The target is a carrier domain-containing protein from Streptomyces.

Target sequence: MPQPADLASVRAFVERELVDFGAEPDAITDQARLDELEIDSLGVVELTASVKREFGADVPLEALTKDLTVAAVVALIQDAAAA

Starting minibinder sequence: PTLTPAEAERIARDWERFVAEARREDGSLSRAELHRRFLEKLRRIRDGGDPDAELAAKSLEFLEAFQ

Modelled complex:
Amino acid sequence: MPQPADLASVRAFVERELVDFGAEPDAITDQARLDELEIDSLGVVELTASVKREFGADVPLEALTKDLTVAAVVALIQDAAAA
Amino acid sequence: PTLTPAEAERIARDWERFVAEARREDGSLSRAELHRRFLEKLRRIRDGGDPDAELAAKSLEFLEAFQ
Repeated sequence: MPQPADLASVRAFVERELVDFGAEPDAITDQARLDELEIDSLGVVELTASVKREFGADVPLEALTKDLTVAAVVALIQDAAAA
Repeated sequence: PTLTPAEAERIARDWERFVAEARREDGSLSRAELHRRFLEKLRRIRDGGDPDAELAAKSLEFLEAFQ
């Protein structure tokens, strides 16, 4: 069963996944961009797959651009889960 | 050309399996090295007449452009 996609759950999950993909934990703020966190293209691919497994949300890869902030990524996931 | 959610999921699973298999043979491989090897694998699939050649080409377009 997918997890509920409330803000706190999604934000915590995204932070854990970004750390797993190589981001520095102390650098992860709502305003940090994916490029500032040094997330690579496969990290973005892994993130979409993890999000689908965890929340049942289909986030298009092309929506996840290098300039997105963590807050924007969380919003995209919540929007995809609500659809 | 965009990747569908199903195609993205397929590539993610292929990547995860690739990492697991490569690290069983050499647990010291860095993510950067694994990334390079995975792209080389996709290039061989794209160029080799494999049934997955079209998916490999779409994947490379995304993965290389994102960098």

All structures here are computed, and each gain or loss in binding reflects how a structure prediction model scores the interface, not a measurement.

The first variant puts asparagine in place of the binder's Arg31 and tyrosine in place of His35. It is predicted to weaken binding relative to the reference, meaning the best design so far, which here is the start. On the binder's second helix, Arg31 forms salt bridges with the target's Asp40 and Glu46, while His35 rests against Asp40 and Leu42 and hydrogen bonds to Ser41. The variant cannot be placed reliably on the target, so its contacts are unknown, though losing a positive charge beside acidic residues is a plausible cost.

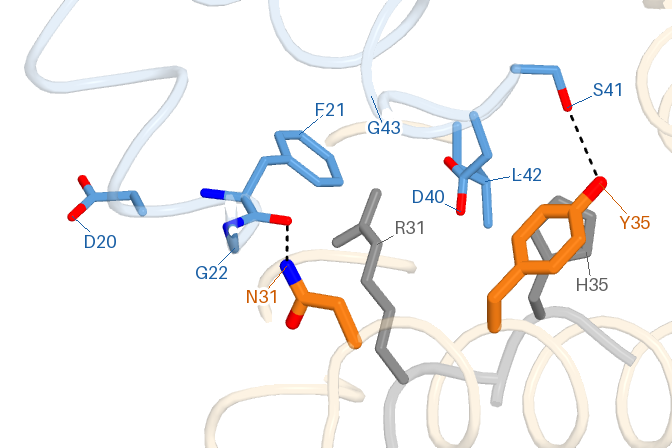
Asparagine in place of Arg31 and tyrosine in place of His35 near the target's Asp40, Ser41 and Leu42, with old side chains gray, new ones orange and target residues blue. Dashes in these pictures mark polar contacts in a single prediction; a bond that most other predictions lack is treated as absent in the text.

Tryptophan in place of Phe66, in the binder's C-terminal loop, is a predicted gain. Phenylalanine lies against the target's Asp40, Ser41, Val44, Thr65 and Lys66. Tryptophan keeps those neighbors and reaches Leu34, Ile39 and Leu64, trading a backbone hydrogen bond with Lys66 for a bond to the backbone of Leu64. Its larger ring, which carries an NH donor, probably suits this partly polar site better. This variant becomes the reference.

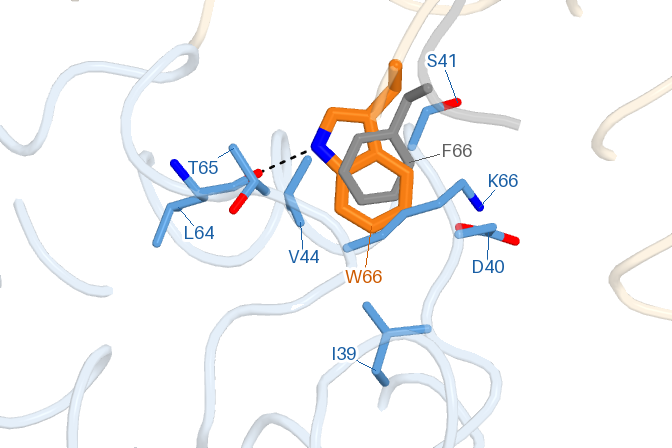
Tryptophan in place of Phe66, among the target's Ile39, Val44, Leu64 and Lys66.

With leucine in place of Phe38 on the second helix, the design comes out behind in the prediction. Both side chains touch the target's Leu42, so the contacts alone do not explain the difference. The broad aromatic ring may cover that hydrophobic residue more fully, and Phe38 stays.

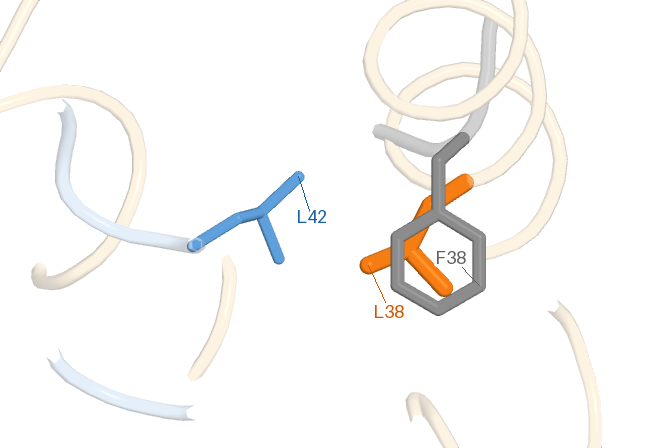
Leucine in place of Phe38, beside the target's Leu42.

Tyrosine in place of Ile11, on the first helix, is predicted to be very harmful. Isoleucine sits against the target's Val45, and tyrosine extends to Leu42 as well. However, the binder's Phe38 and Leu63 both lose touch with Leu42, and His35 comes away from the target's Asp40. The bulky ring seems to displace its own neighbors.

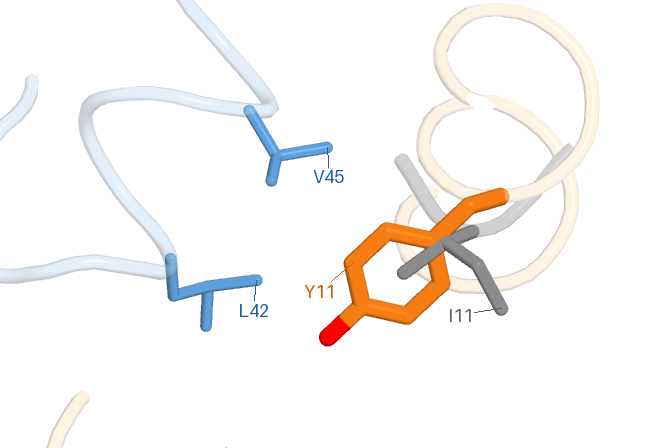
Tyrosine in place of Ile11, with the target's Leu42 and Val45.

The next variant combines isoleucine in place of Ala8 with leucine in place of Ile11, and it is far superior by the score. Alanine meets only the target's Leu61, whereas isoleucine spans Thr48 and Leu61. Leu11 preserves the contact with Val45, and the binder's Glu9 picks up a salt bridge to the target's Arg53. Fuller hydrophobic packing at position 8 is a reasonable explanation, but the two changes arrive together and cannot be credited separately. Both enter the reference.

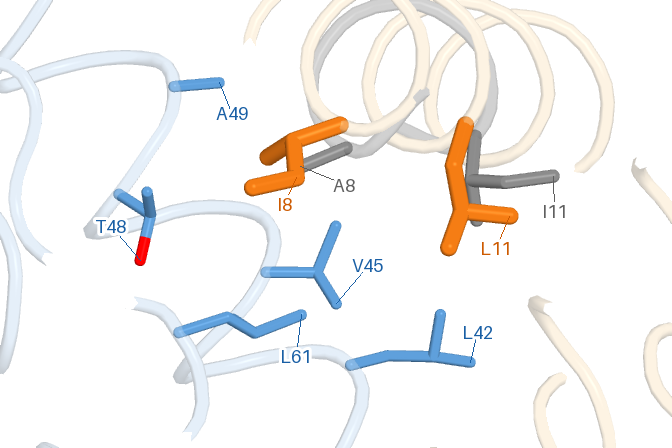
Isoleucine in place of Ala8 and leucine in place of Ile11, facing the target's Val45, Thr48 and Leu61.

Tryptophan in place of Glu9, together with tyrosine in place of Gln67, brings a large predicted loss. Trp9 gives up the salt bridge and lies across the target's Ala49, Lys52 and Arg53. Tyr67 makes a backbone hydrogen bond to the target's Lys66, which glutamine only grazes. Elsewhere, the binder's Pro5 and His35 lose their packing against Asp58 and Asp40, respectively, suggesting that the added bulk shifts how the binder sits.

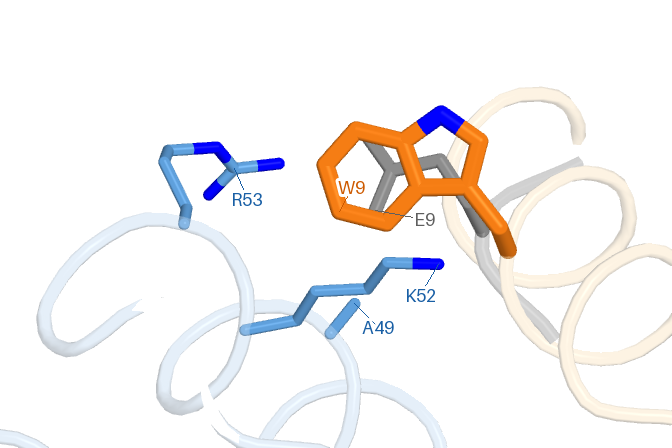
Tryptophan in place of Glu9, near the target's Ala49, Lys52 and Arg53.

Asparagine in place of Thr2 is predicted to be harmless, with no real benefit either. Threonine, in the binder's N-terminal loop, only brushes the target's Glu62, and asparagine makes fuller contact with it. This edge of the interface appears to matter little, and the reference keeps Thr2.

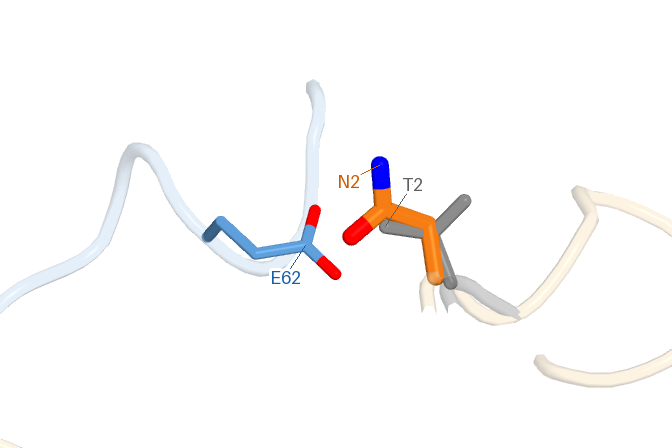
Asparagine in place of Thr2, next to the target's Glu62.

A variant with arginine in place of His35 and phenylalanine in place of Trp66 is inferior by the score. Arginine retains the hydrogen bond to the target's Ser41 and the contact with Leu42, but not the one with Asp40. Phenylalanine loses the target's Ile39 and the bond to the Leu64 backbone. Undoing the earlier tryptophan gain could account for the result, so arginine's own effect is uncertain.

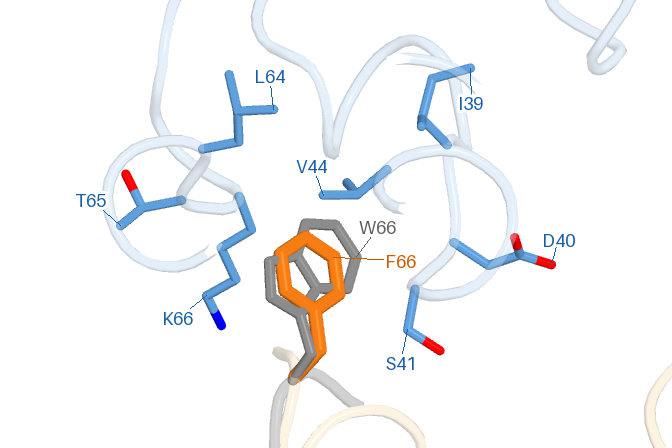
Phenylalanine in place of Trp66, with the target's Ile39, Asp40, Val44 and Leu64.

Leucine in place of Ile8 is predicted to weaken binding sharply. The side chain still meets the target's Leu61 but exchanges Thr48 for Val45. The binder's Pro5 also parts from Asp58, and Glu9 loses its salt bridge to Arg53. Leucine and isoleucine are equal in size and similarly hydrophobic, so shape is the likely cause: isoleucine branches closer to the backbone, which may seat this helix better.

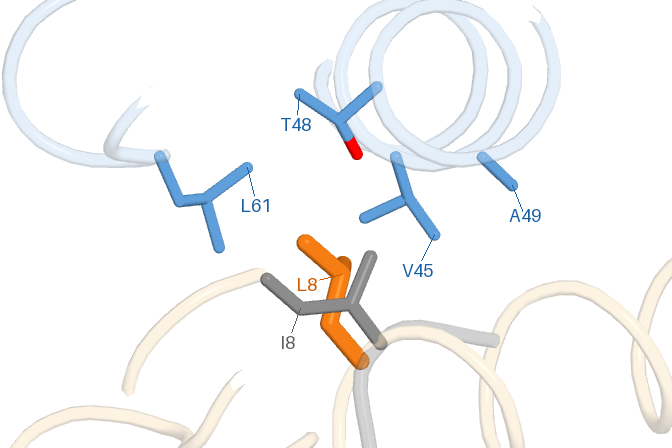
Leucine in place of Ile8, among the target's Val45, Thr48, Ala49 and Leu61.

Phenylalanine in place of Leu11 and histidine in place of Trp66 leave the design far behind in the prediction. Phe11 reaches the target's Leu42 as well as Val45, just as tyrosine does there. Histidine gives up tryptophan's broad footprint, keeping only a faint touch on the target's Ser41. The binder's Phe62 now meets that serine, but His35 and Leu63 lose their hydrogen bonds to it, and the Glu9 salt bridge goes too. Either change could be responsible.

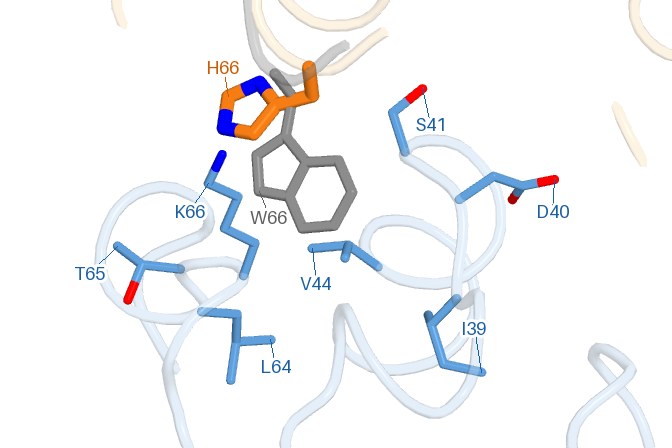
Histidine in place of Trp66, shown with the target's Ser41, Val44, Leu64 and Lys66.

Aspartate in place of Glu9 comes out about level with the reference. The shorter acid forms the same salt bridge to the target's Arg53, so the pairing apparently tolerates either length. Glu9 is retained.

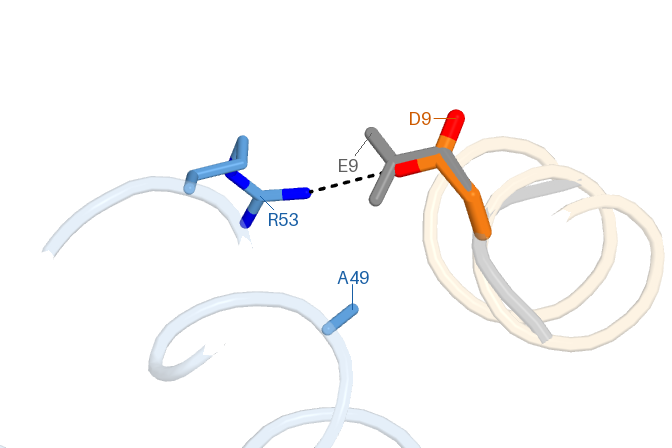
Aspartate in place of Glu9, near the target's Ala49 and Arg53.

Putting asparagine in place of Ile8 produces a large predicted loss. Asparagine still touches the target's Leu61 and hydrogen bonds to Thr48, where isoleucine simply packs. Meanwhile, the binder's Pro5 leaves Asp58, His35 loses its bond to Ser41, and Glu9 abandons Arg53 and ends up near the like-charged Asp58. A new hydrogen bond seems poor compensation for a well-fitted hydrophobic side chain.

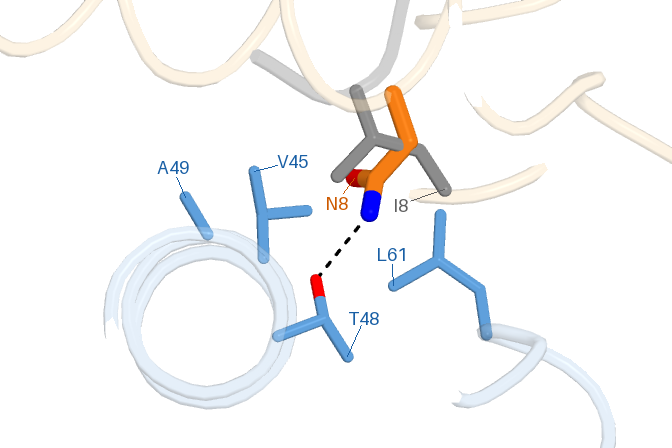
Asparagine in place of Ile8, facing the target's Thr48 and Leu61.

Methionine in place of Pro5, near the start of the first helix, is predicted to strengthen binding. Proline contacts only the target's Asp58, while the long, flexible methionine also reaches Thr48 and Lys52, probably lying along their nonpolar portions. The gain comes even though the salt bridge from the binder's Glu9 to Arg53 disappears, which suggests that the bridge is dispensable. Met5 joins the reference.

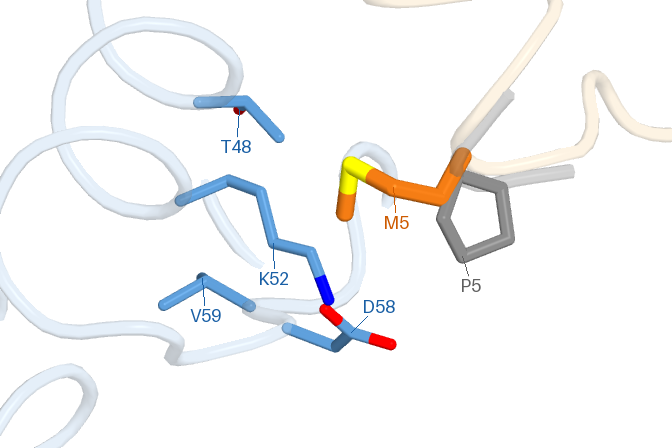
Methionine in place of Pro5, with the target's Thr48, Lys52, Asp58 and Val59.

Leucine in place of Ile8, now paired with tyrosine in place of Phe38, is predicted to be harmful. This time leucine keeps the target's Thr48 and Leu61 and adds Val45 and Ala49, while Tyr38 stays on Leu42. The binder's Glu16 gains a salt bridge to Arg53 and Arg31 meets Phe21, but Met5 loses Thr48 and Phe62 loses Val44. Touching more of the target evidently need not mean a better fit, although tyrosine's share of the loss is unknown.

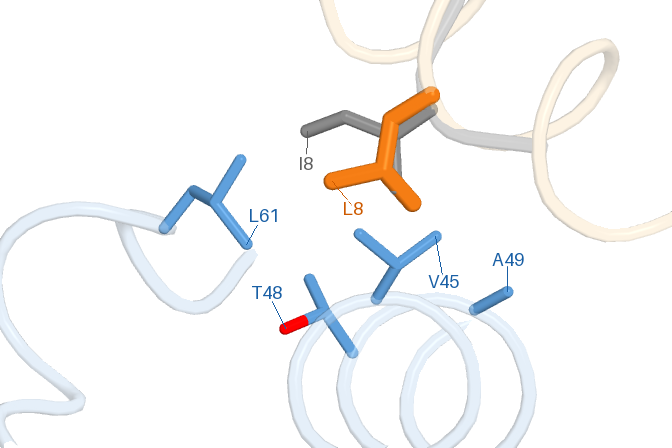
Leucine in place of Ile8, beside the target's Val45, Thr48, Ala49 and Leu61.

With tyrosine in place of Ile8 and leucine in place of His35, the variant is far inferior by the score. Tyrosine has the same target partners as isoleucine, Thr48 and Leu61. Leu35 holds on to the target's Leu42 but loses Asp40, and its side chain cannot hydrogen bond to Ser41. The binder's Trp66 also loses Ile39 and its bond to the Leu64 backbone. Both crowding at position 8 and lost polarity at position 35 may contribute.

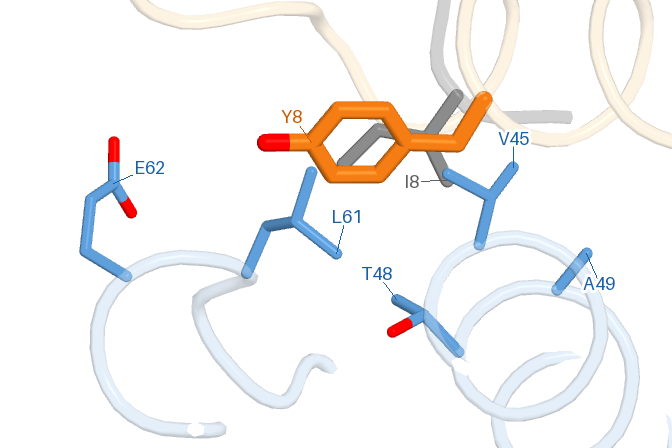
Tyrosine in place of Ile8, near the target's Val45, Thr48, Leu61 and Glu62.

Isoleucine in place of Glu9 leaves predicted binding essentially unchanged. In the current reference, glutamate only skims the target's Ala49 and Lys52, and isoleucine does the same. The charge here appears to contribute little, and the change is not carried forward.

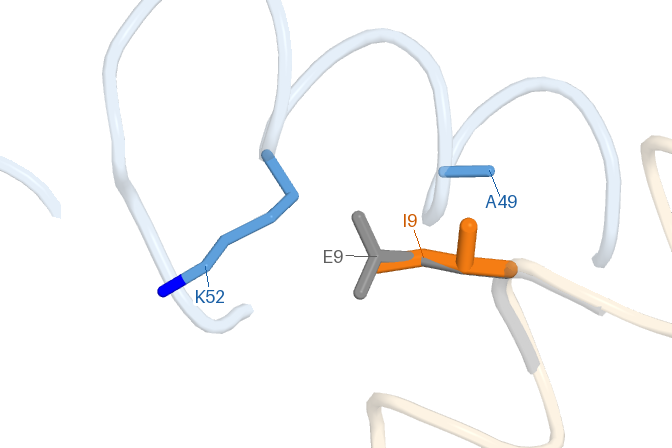
Isoleucine in place of Glu9, alongside the target's Ala49 and Lys52.

Phenylalanine in place of Met5, combined with tryptophan in place of Phe62, is a predicted loss. Phe5 keeps the target's Thr48 and Asp58 but swaps Lys52 for Val59. On the binder's third helix, Trp62 adds the target's Ser41 to the existing contacts with Val44, Val45 and Leu61. These contacts offer no clear explanation, though either ring may be too bulky for its site.

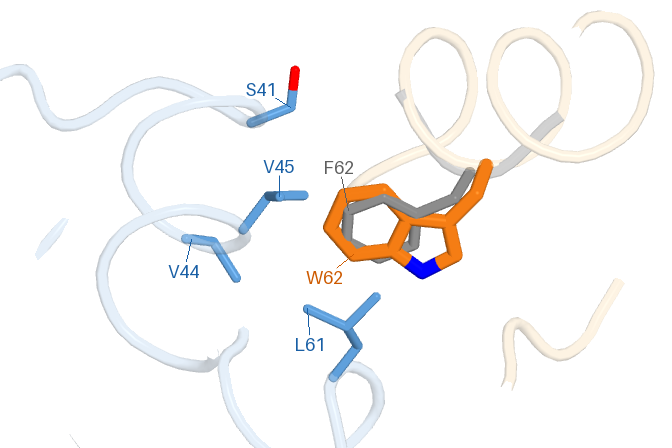
Tryptophan in place of Phe62, against the target's Ser41, Val44, Val45 and Leu61.

The best design overall carries methionine in place of Pro5, isoleucine in place of Ala8, leucine in place of Ile11 and tryptophan in place of Phe66. It comes out far ahead of the start in the prediction, and its interface is modelled with confidence.

Final minibinder sequence: PTLTMAEIERLARDWERFVAEARREDGSLSRAELHRRFLEKLRRIRDGGDPDAELAAKSLEFLEAWQ

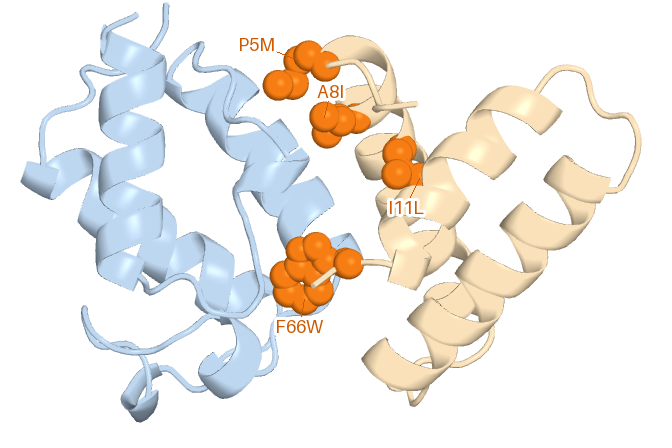
The whole final complex, with the target pale blue, the binder pale orange and the side chains that differ from the start as orange spheres.

The predictions favor a binder that covers the target's Leu42, Val44, Val45, Thr48 and Leu61 with closely fitted hydrophobic side chains. On the binder's first helix, that means flexible methionine at position 5, isoleucine specifically at 8, and an aliphatic residue such as leucine at 11. Phenylalanines at 38 and 62 continue that surface, along with Trp15 and Leu63, which are never varied. Position 66 favors tryptophan, which combines broad packing with a hydrogen bond to the backbone of the target's Leu64.

Beside this patch, the best design keeps Arg31 paired with the target's Asp40 and Glu46, and His35 bonded to Ser41. Every variant that replaces them falls behind, though always with two changes at once. Binder positions 2 and 9 tolerate modest substitutions without predicted benefit.

The predictions argue against leucine or asparagine at position 8, tyrosine at 11, leucine at 38 and a smaller ring at 66. Paired changes also cast doubt on aromatic residues at 5, 8 and 9, phenylalanine at 11 and tryptophan at 62. Against this target, added bulk appears useful where it extends the interface while leaving the central contacts in place.